The target is a protein from Kocuria that contains a bacterial transcriptional activator domain.

Target sequence: MDGEHSIRLRLLGNVEVELDGTVLALGHRQQRLLAALAVLGPKPRRFLGELLWPDRTAERAMGSLRTTVFNLARQVPGAVGTRGNNIALAEPVTVDLHELRESLHRAASATAPVAEDPWFLSPDGAQLLPGWYDAWVMAEQDRLRTLYVNAVEHLARLSLEHGDFYRAHVLADNVRAMDPLRESAVRVSIEADLGLGNNAPALQTFRSFCSTMADELGAPPSPQITQLMGHIRSA

Its binding site is a mostly helical surface bordered by strands, approached here by an 84-residue minibinder.

Starting binder: SRSFTDAEKEAVVAAAQLLFGFSEENARRVLALTSEFLAAGGDDDELLAEKVEALLGLLDMGSRDDPYTREAATNFIDYFARRR

Structure prediction before any mutation:
Amino acid sequence: MDGEHSIRLRLLGNVEVELDGTVLALGHRQQRLLAALAVLGPKPRRFLGELLWPDRTAERAMGSLRTTVFNLARQVPGAVGTRGNNIALAEPVTVDLHELRESLHRAASATAPVAEDPWFLSPDGAQLLPGWYDAWVMAEQDRLRTLYVNAVEHLARLSLEHGDFYRAHVLADNVRAMDPLRESAVRVSIEADLGLGNNAPALQTFRSFCSTMADELGAPPSPQITQLMGHIRSA
Amino acid sequence: SRSFTDAEKEAVVAAAQLLFGFSEENARRVLALTSEFLAAGGDDDELLAEKVEALLGLLDMGSRDDPYTREAATNFIDYFARRR
Repeated sequence: MDGEHSIRLRLLGNVEVELDGTVLALGHRQQRLLAALAVLGPKPRRFLGELLWPDRTAERAMGSLRTTVFNLARQVPGAVGTRGNNIALAEPVTVDLHELRESLHRAASATAPVAEDPWFLSPDGAQLLPGWYDAWVMAEQDRLRTLYVNAVEHLARLSLEHGDFYRAHVLADNVRAMDPLRESAVRVSIEADLGLGNNAPALQTFRSFCSTMADELGAPPSPQITQLMGHIRSA
Repeated sequence: SRSFTDAEKEAVVAAAQLLFGFSEENARRVLALTSEFLAAGGDDDELLAEKVEALLGLLDMGSRDDPYTREAATNFIDYFARRR
């Protein structure tokens, strides 16, 4: 029997599967099965059949699942297995999505600024399955966006409180890229710019946010953000 | 006249559970079917078809007639017995 393999599944960006360091050319069906197991966790065969082949009868979907699993087991030995009545990713499979979720959960609970994590330095690297429009993918993209925004803003505020204004600004900008209407992140950006002595960028950020609020919600920003600008008189 | 090692037997059982969702009991029946095909030489297409029908008989009625399921059963037995 084959020895243990190093299996790496990447879902942030283009789907890639590595077996012992070699990128494999997998068919679309195999990629979808791996993605479903990574996103949703272990699932019964009927569930996976209905999820991945919604336009087929139950019997045809089960047949499609069986051939997909057979081909996947040949191409990526040890990638999937049985867990009770479920199909699951096997223990040696590592997934970038799972690592990001864990990093975001740790960040959300941090009590002091933490070391640099590459995921937090660019929101582009946290794009789950771009171009996939399946309802279950879009639901997880939304959940991941919410988790990212909450965790990274928390780190931005910690950085601000510790006087690391540059880091606070970078982190707040990444939050704003994902949620432009999030006033709390805009306040961190402004406070960070003020801490750096960059009054003109702070004022520009404020005016841009006011415009966005008016256009999207027909509402002014809160008094909290307005008060930050009250000490910086623009003529 | 060939036979599976103990490790290969467990691999066949695990694979049968993974592909078809069989209980351990039915997966071991699949092991027996596959072992019989291997012992007979693993190259008789008529015997292969017989073992495939026996495997499919362990599934519900609707699955037995599905061509993708039949393909999976054929590929399963062939993979473990003929490539050796």

Initially, binder helix 1 lies against target R45, V69 and the strands, while helix 4 runs along target G63, R66, F70 and R74. All structures and binding effects here come from computation, not measurement. Each candidate is compared with the working design, the best so far.

## Binder R64

Which direction does predicted binding move with R to D at position 64? Sharply downward. This loop arginine has no steady target contact, yet the aspartate candidate cannot be placed confidently. The contacts do not explain the loss, and arginine stays.

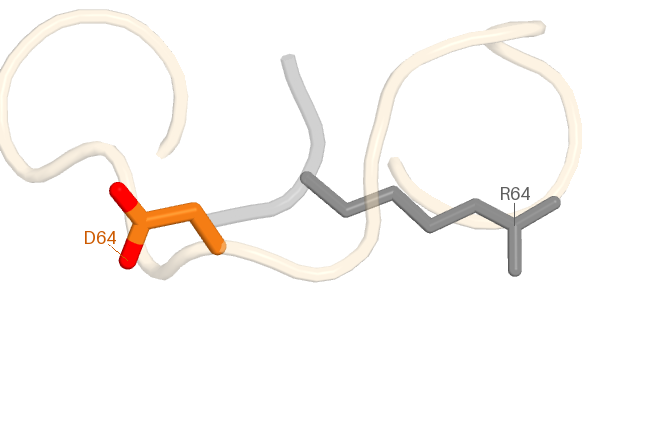
R to D at position 64, overlaid on the earlier pose, with the old side chain gray and the new orange; target residues, blue elsewhere, are too distant to draw. Only one of the repeated predictions is pictured each time, with dashes for its possible hydrogen bonds; the text goes by what most predictions agree on, which may be fewer bonds.

## Binder F20

Does F to W at position 20 make the modelled association less stable? Yes, much less stable. The helix 1 phenylalanine rests against target R66, whereas tryptophan yields no reliable arrangement, perhaps because its larger ring does not fit. Phenylalanine stays.

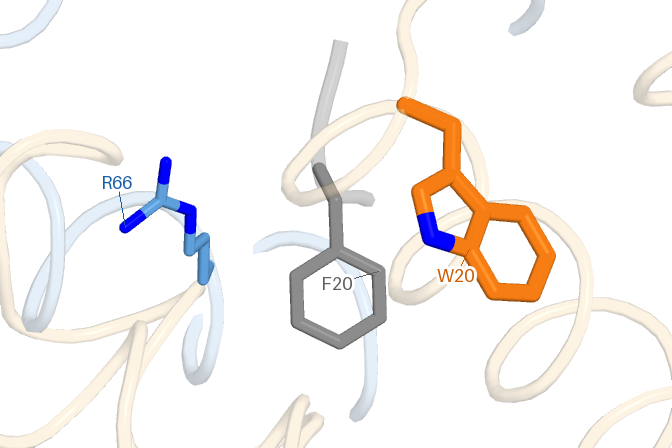
F to W at position 20, overlaid on the earlier pose beside target R66.

## Binder G62

Is the candidate with G to N at position 62 predicted to bind more tightly? No; binding is weaker. The loop glycine only grazes target E59, while asparagine packs against it. Glycine's backbone freedom may matter more than that contact, and the edit is dropped.

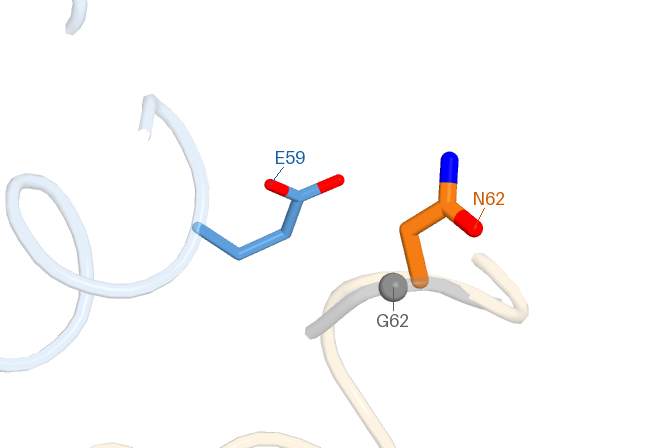
G to N at position 62, with target E59.

## Binder E71

Does E to R at position 71 give a poorer predicted binder? Yes, far poorer. The helix 4 glutamate just brushes target T67, and arginine leaves the binder's placement uncertain. Positive charge may be unwelcome near this arginine-rich site. Glutamate stays.

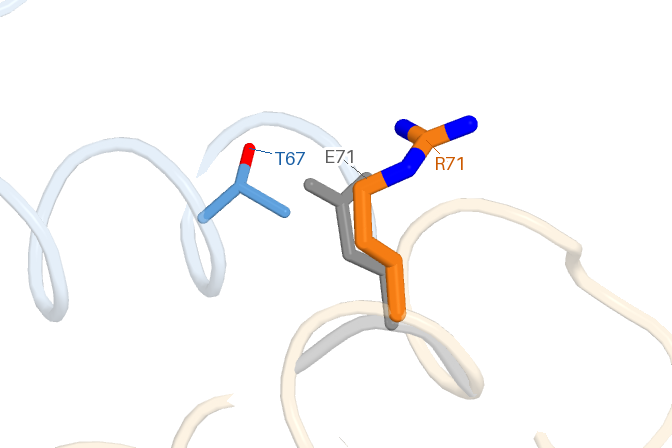
E to R at position 71, with target T67.

## Binder D66

Which way does computed binding move with D to N at position 66? Steeply downward. The loop aspartate lightly touches target E59, R60 and G63; with asparagine, no dependable complex emerges. Their shapes are similar, suggesting that negative charge near R60 matters. Aspartate stays.

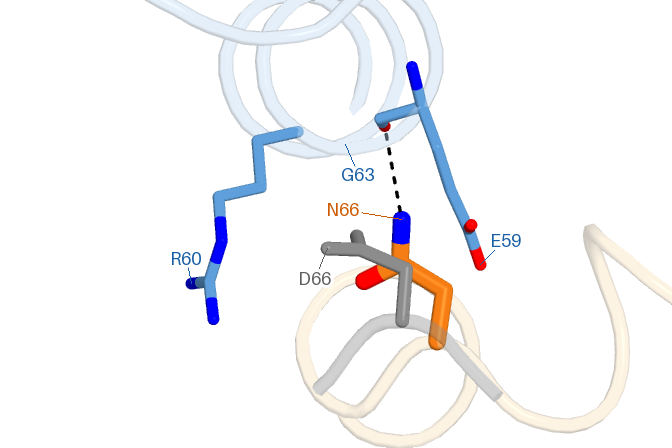
D to N at position 66, with target E59, R60 and G63.

## Binder M61

Does M to D at position 61 destabilize the predicted association? No, it becomes more stable. The loop methionine has no steady target partner, but aspartate forms a salt bridge with target R66, and binder S63 gains a hydrogen bond to the same arginine. Charge pairing probably explains the gain, and D61 joins the working design.

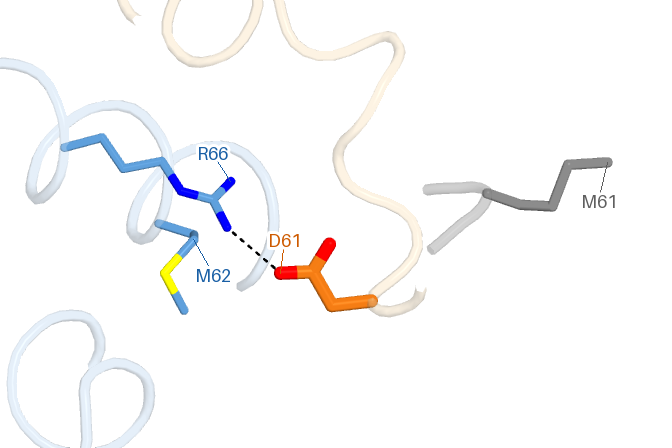
M to D at position 61, with target M62 and R66 and the old binder overlaid on the new pose.

## Binder L18 and glutamate

Is binding expected to tighten with L to E at position 18? No; it is far weaker. This helix 1 leucine nestles against target V69, V80, G81 and I87, while its backbone hydrogen-bonds to target R45. Glutamate gives no trustworthy placement, plausibly because burying charge in a nonpolar patch is costly. Leucine stays.

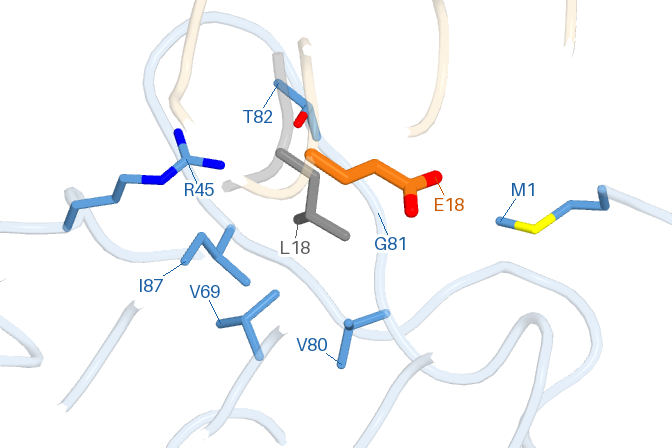
L to E at position 18, with target residues including R45, V69, V80 and I87.

## Binder L18 and aspartate

Is the candidate with L to D at position 18 a poorer predicted binder? Yes, by a wide margin. Leucine's snug packing gives way to an uncertain complex. Aspartate, charged and smaller, seems ill suited to the target's nonpolar patch and is set aside.

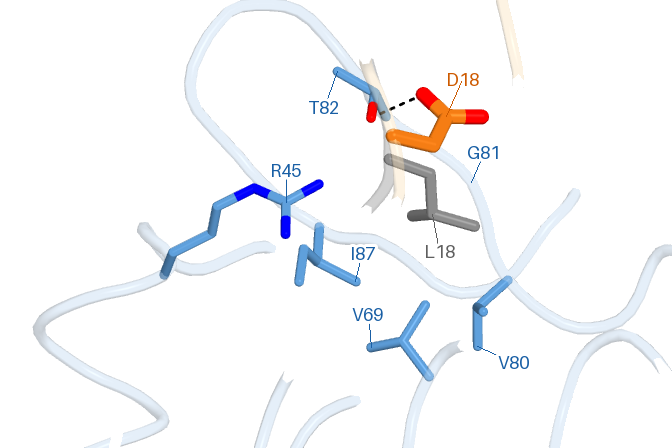
L to D at position 18, with target residues including V69, V80 and I87.

## Binder L18 and serine

Which direction does modelled binding move with L to S at position 18? Far downward. Serine is uncharged, yet this candidate also lacks a reliable placement. Together, the three substitutions suggest that losing nonpolar bulk is damaging in itself. Leucine stays.

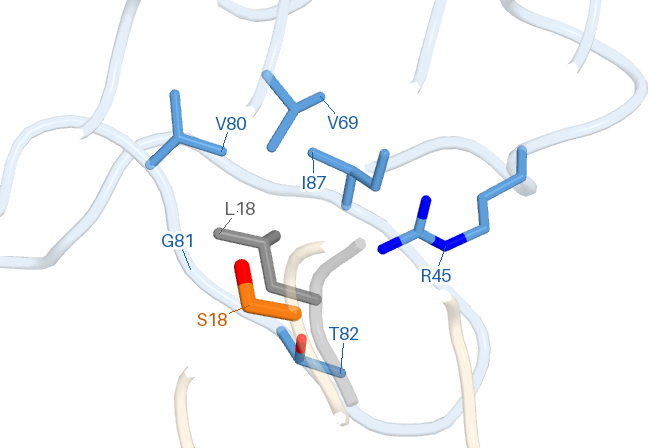
L to S at position 18, with target residues including V69, V80 and I87.

## Binder T69

Does T to Q at position 69 make the computed association less stable? Yes, greatly. The helix 4 threonine both leans on target R66 and hydrogen-bonds to it. With glutamine the complex is poorly defined, perhaps because the longer side chain overshoots that geometry. Threonine stays.

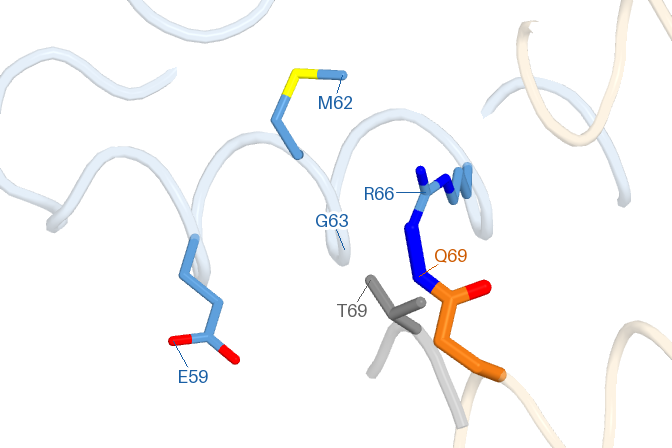
T to Q at position 69, with target E59, M62, G63 and R66.

## Binder Y68

Is the candidate with Y to E at position 68 predicted to bind more tightly? Yes, it is. The helix 4 tyrosine lies against target R60 and G63. Glutamate still packs against G63, forms salt bridges with target R29 and R56, and adds packing and hydrogen bonds with target S64 and T67.

Elsewhere, binder S63 settles against target E59, while binder D66 loses its packing and salt bridge with target R60. The new polar network apparently outweighs that loss, and E68 is carried forward.

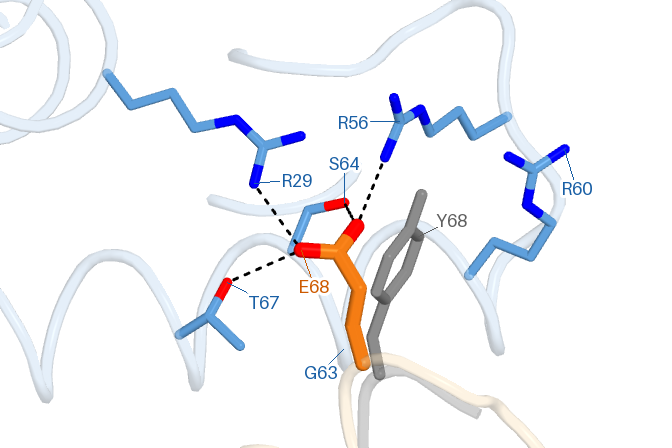
Y to E at position 68, with target R29, R56, R60, G63, S64 and T67.

## Binder A11

Does A to D at position 11 give a poorer predicted binder? No, an equivalent one. Neither residue at this helix 1 position touches the target consistently, which probably explains the tolerance. Alanine stays.

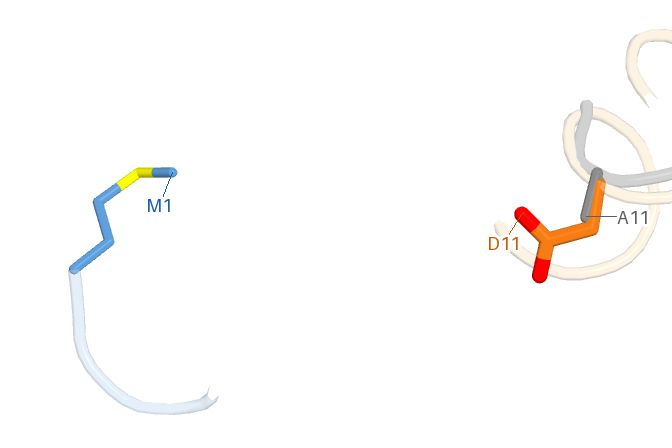
A to D at position 11, with target M1.

## Binder S63

Where does computed binding move with S to D at position 63? Nowhere; it stays about flat. The loop serine packs against target E59 and hydrogen-bonds to target R66. Aspartate instead forms a salt bridge with R66 as binder D61 loses its own, and binder D66 regains its bridge to target R60. These exchanges seem to cancel, and serine stays.

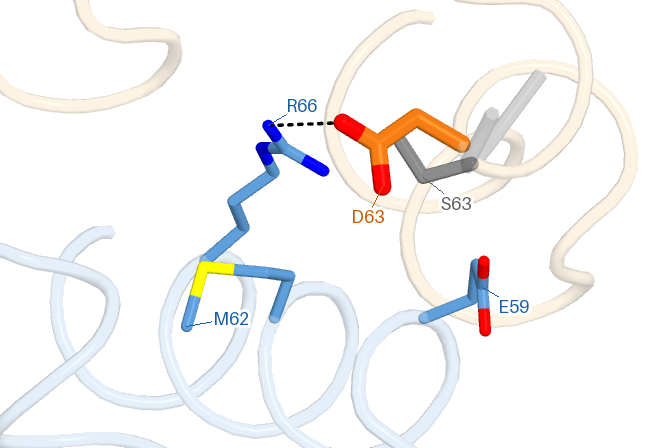
S to D at position 63, with target E59, M62 and R66.

## Binder F20 revisited

Does F to L at position 20 destabilize the modelled association? No, stability is about the same. Packing against target R66 gives way to a backbone hydrogen bond with it. Binder L19 loses its backbone bond to that arginine, binder A72 its packing there, and binder L18 its contact with target I87. A smaller nonpolar residue appears tolerable, but phenylalanine stays.

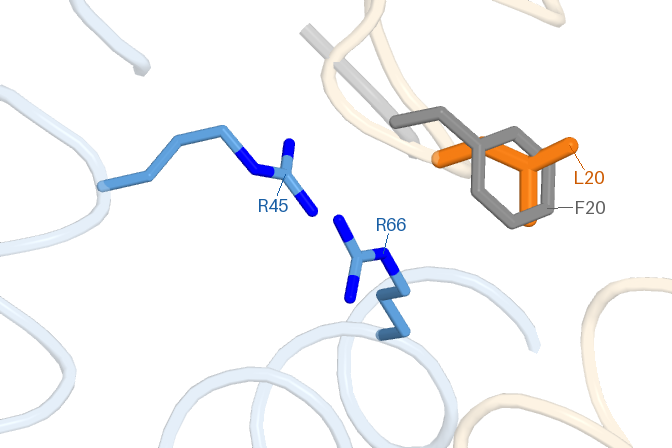
F to L at position 20, with target R45 and R66.

## Binder L19

Is binding expected to tighten with L to V at position 19? Yes, it tightens. The helix 1 leucine contacts target V69 and F70, with a backbone hydrogen bond to target R66. Valine packs against R66 and F70, and its backbone bonds to target R45.

Binder A72 and F76 gain packing with target T67 and F70 respectively, and binder D66 recovers its salt bridge to target R60. The more compact side chain may let both helices seat better. V19 enters the working design.

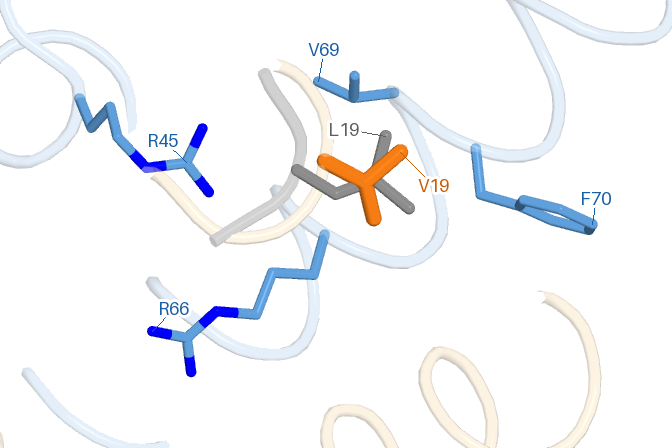
L to V at position 19, with target R45, R66, V69 and F70.

## Binder Q17

Is the candidate with Q to L at position 17 a poorer predicted binder? No, a comparable one. This helix 1 glutamine now only skims target R45 and T82, as does leucine, although binder L18 gains packing with T82. The side chain looks peripheral, and glutamine stays.

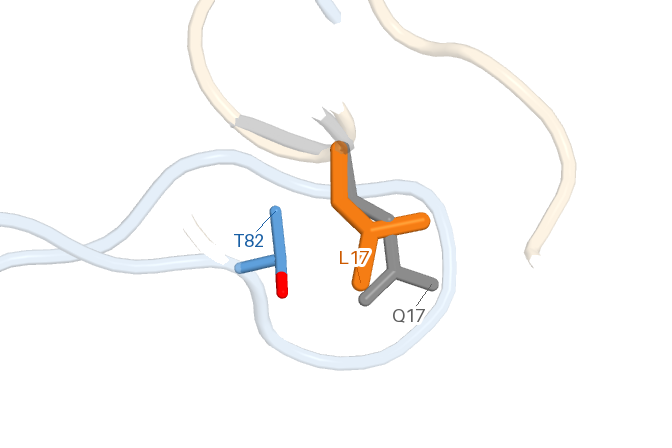
Q to L at position 17, with target T82.

## Binder V19

Which way does predicted binding move with V to I at position 19? It stays essentially level. Isoleucine keeps the backbone bond to target R45 and the packing against target R66 and F70. Binder F20 gains a backbone bond to R66, while binder F76 loses contact with F70. Branching near the backbone, shared by valine and isoleucine, may suit this spot. Valine stays.

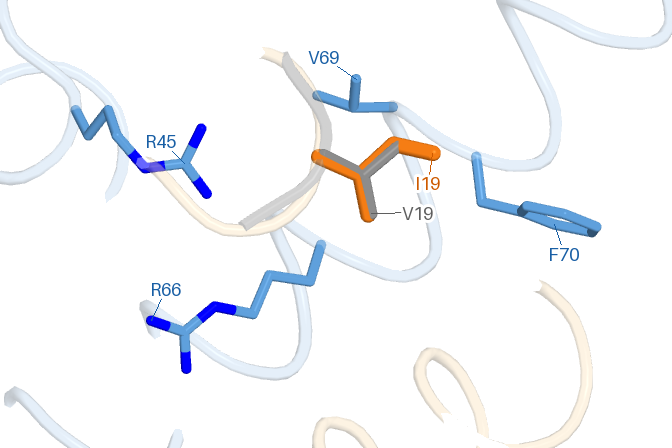
V to I at position 19, with target R45, R66, V69 and F70.

## Binder E71 revisited

Does E to S at position 71 make the computed association less stable? No, it is about as stable. Serine gives up glutamate's glancing contact with target T67. Negative charge thus seems dispensable here, and arginine's penalty more likely reflects its positive charge or bulk. Glutamate stays.

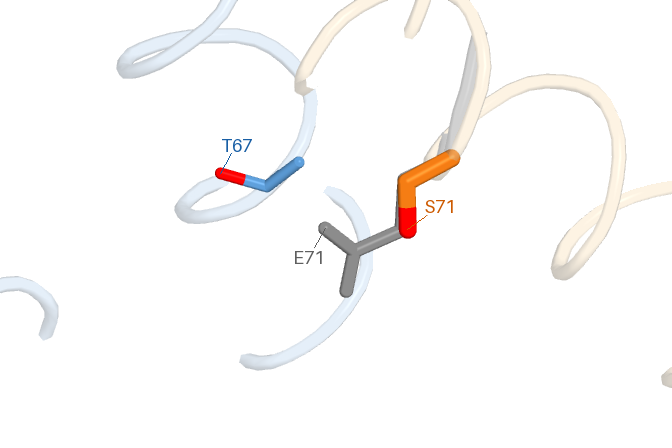
E to S at position 71, with target T67.

## What this target wants

The best design combines M to D at position 61, Y to E at position 68 and L to V at position 19. It is predicted to bind far better than the start, with a confidently modelled interface.

Final binder: SRSFTDAEKEAVVAAAQLVFGFSEENARRVLALTSEFLAAGGDDDELLAEKVEALLGLLDDGSRDDPETREAATNFIDYFARRR

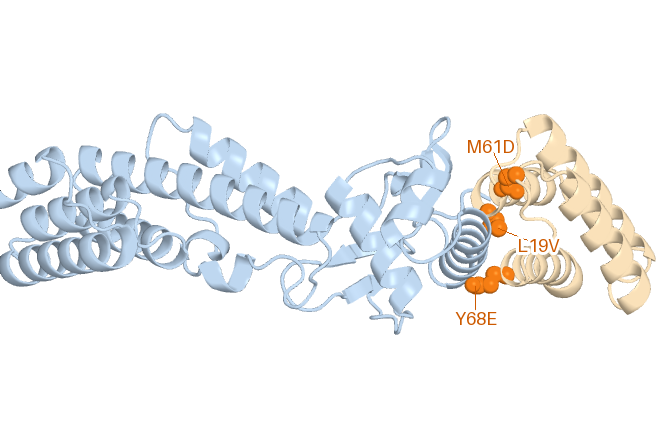
The final complex, with the target pale blue, the binder pale orange and side chains that differ from the start as orange spheres.

The predictions favor a nonpolar anchor on binder helix 1: leucine at 18 against target V69, V80, G81 and I87, valine or isoleucine at 19, and phenylalanine or leucine at 20. On helix 4, binder N75, F76 and Y79 cover target F70.

They also favor acidic side chains facing the target's arginines: binder D61 with target R66, binder D66 with target R60, and binder E68 with target R29 and R56. Small hydroxyl-bearing residues, binder S63 and T69, add hydrogen bonds to target R66.

Binder positions 11 and 17 appear tolerant. The predictions argue against charged or small polar residues at 18, tryptophan at 20, glutamine at 69 and arginine at 71. In the binder's loop, they disfavor asparagine at 62 or 66 and aspartate at 64.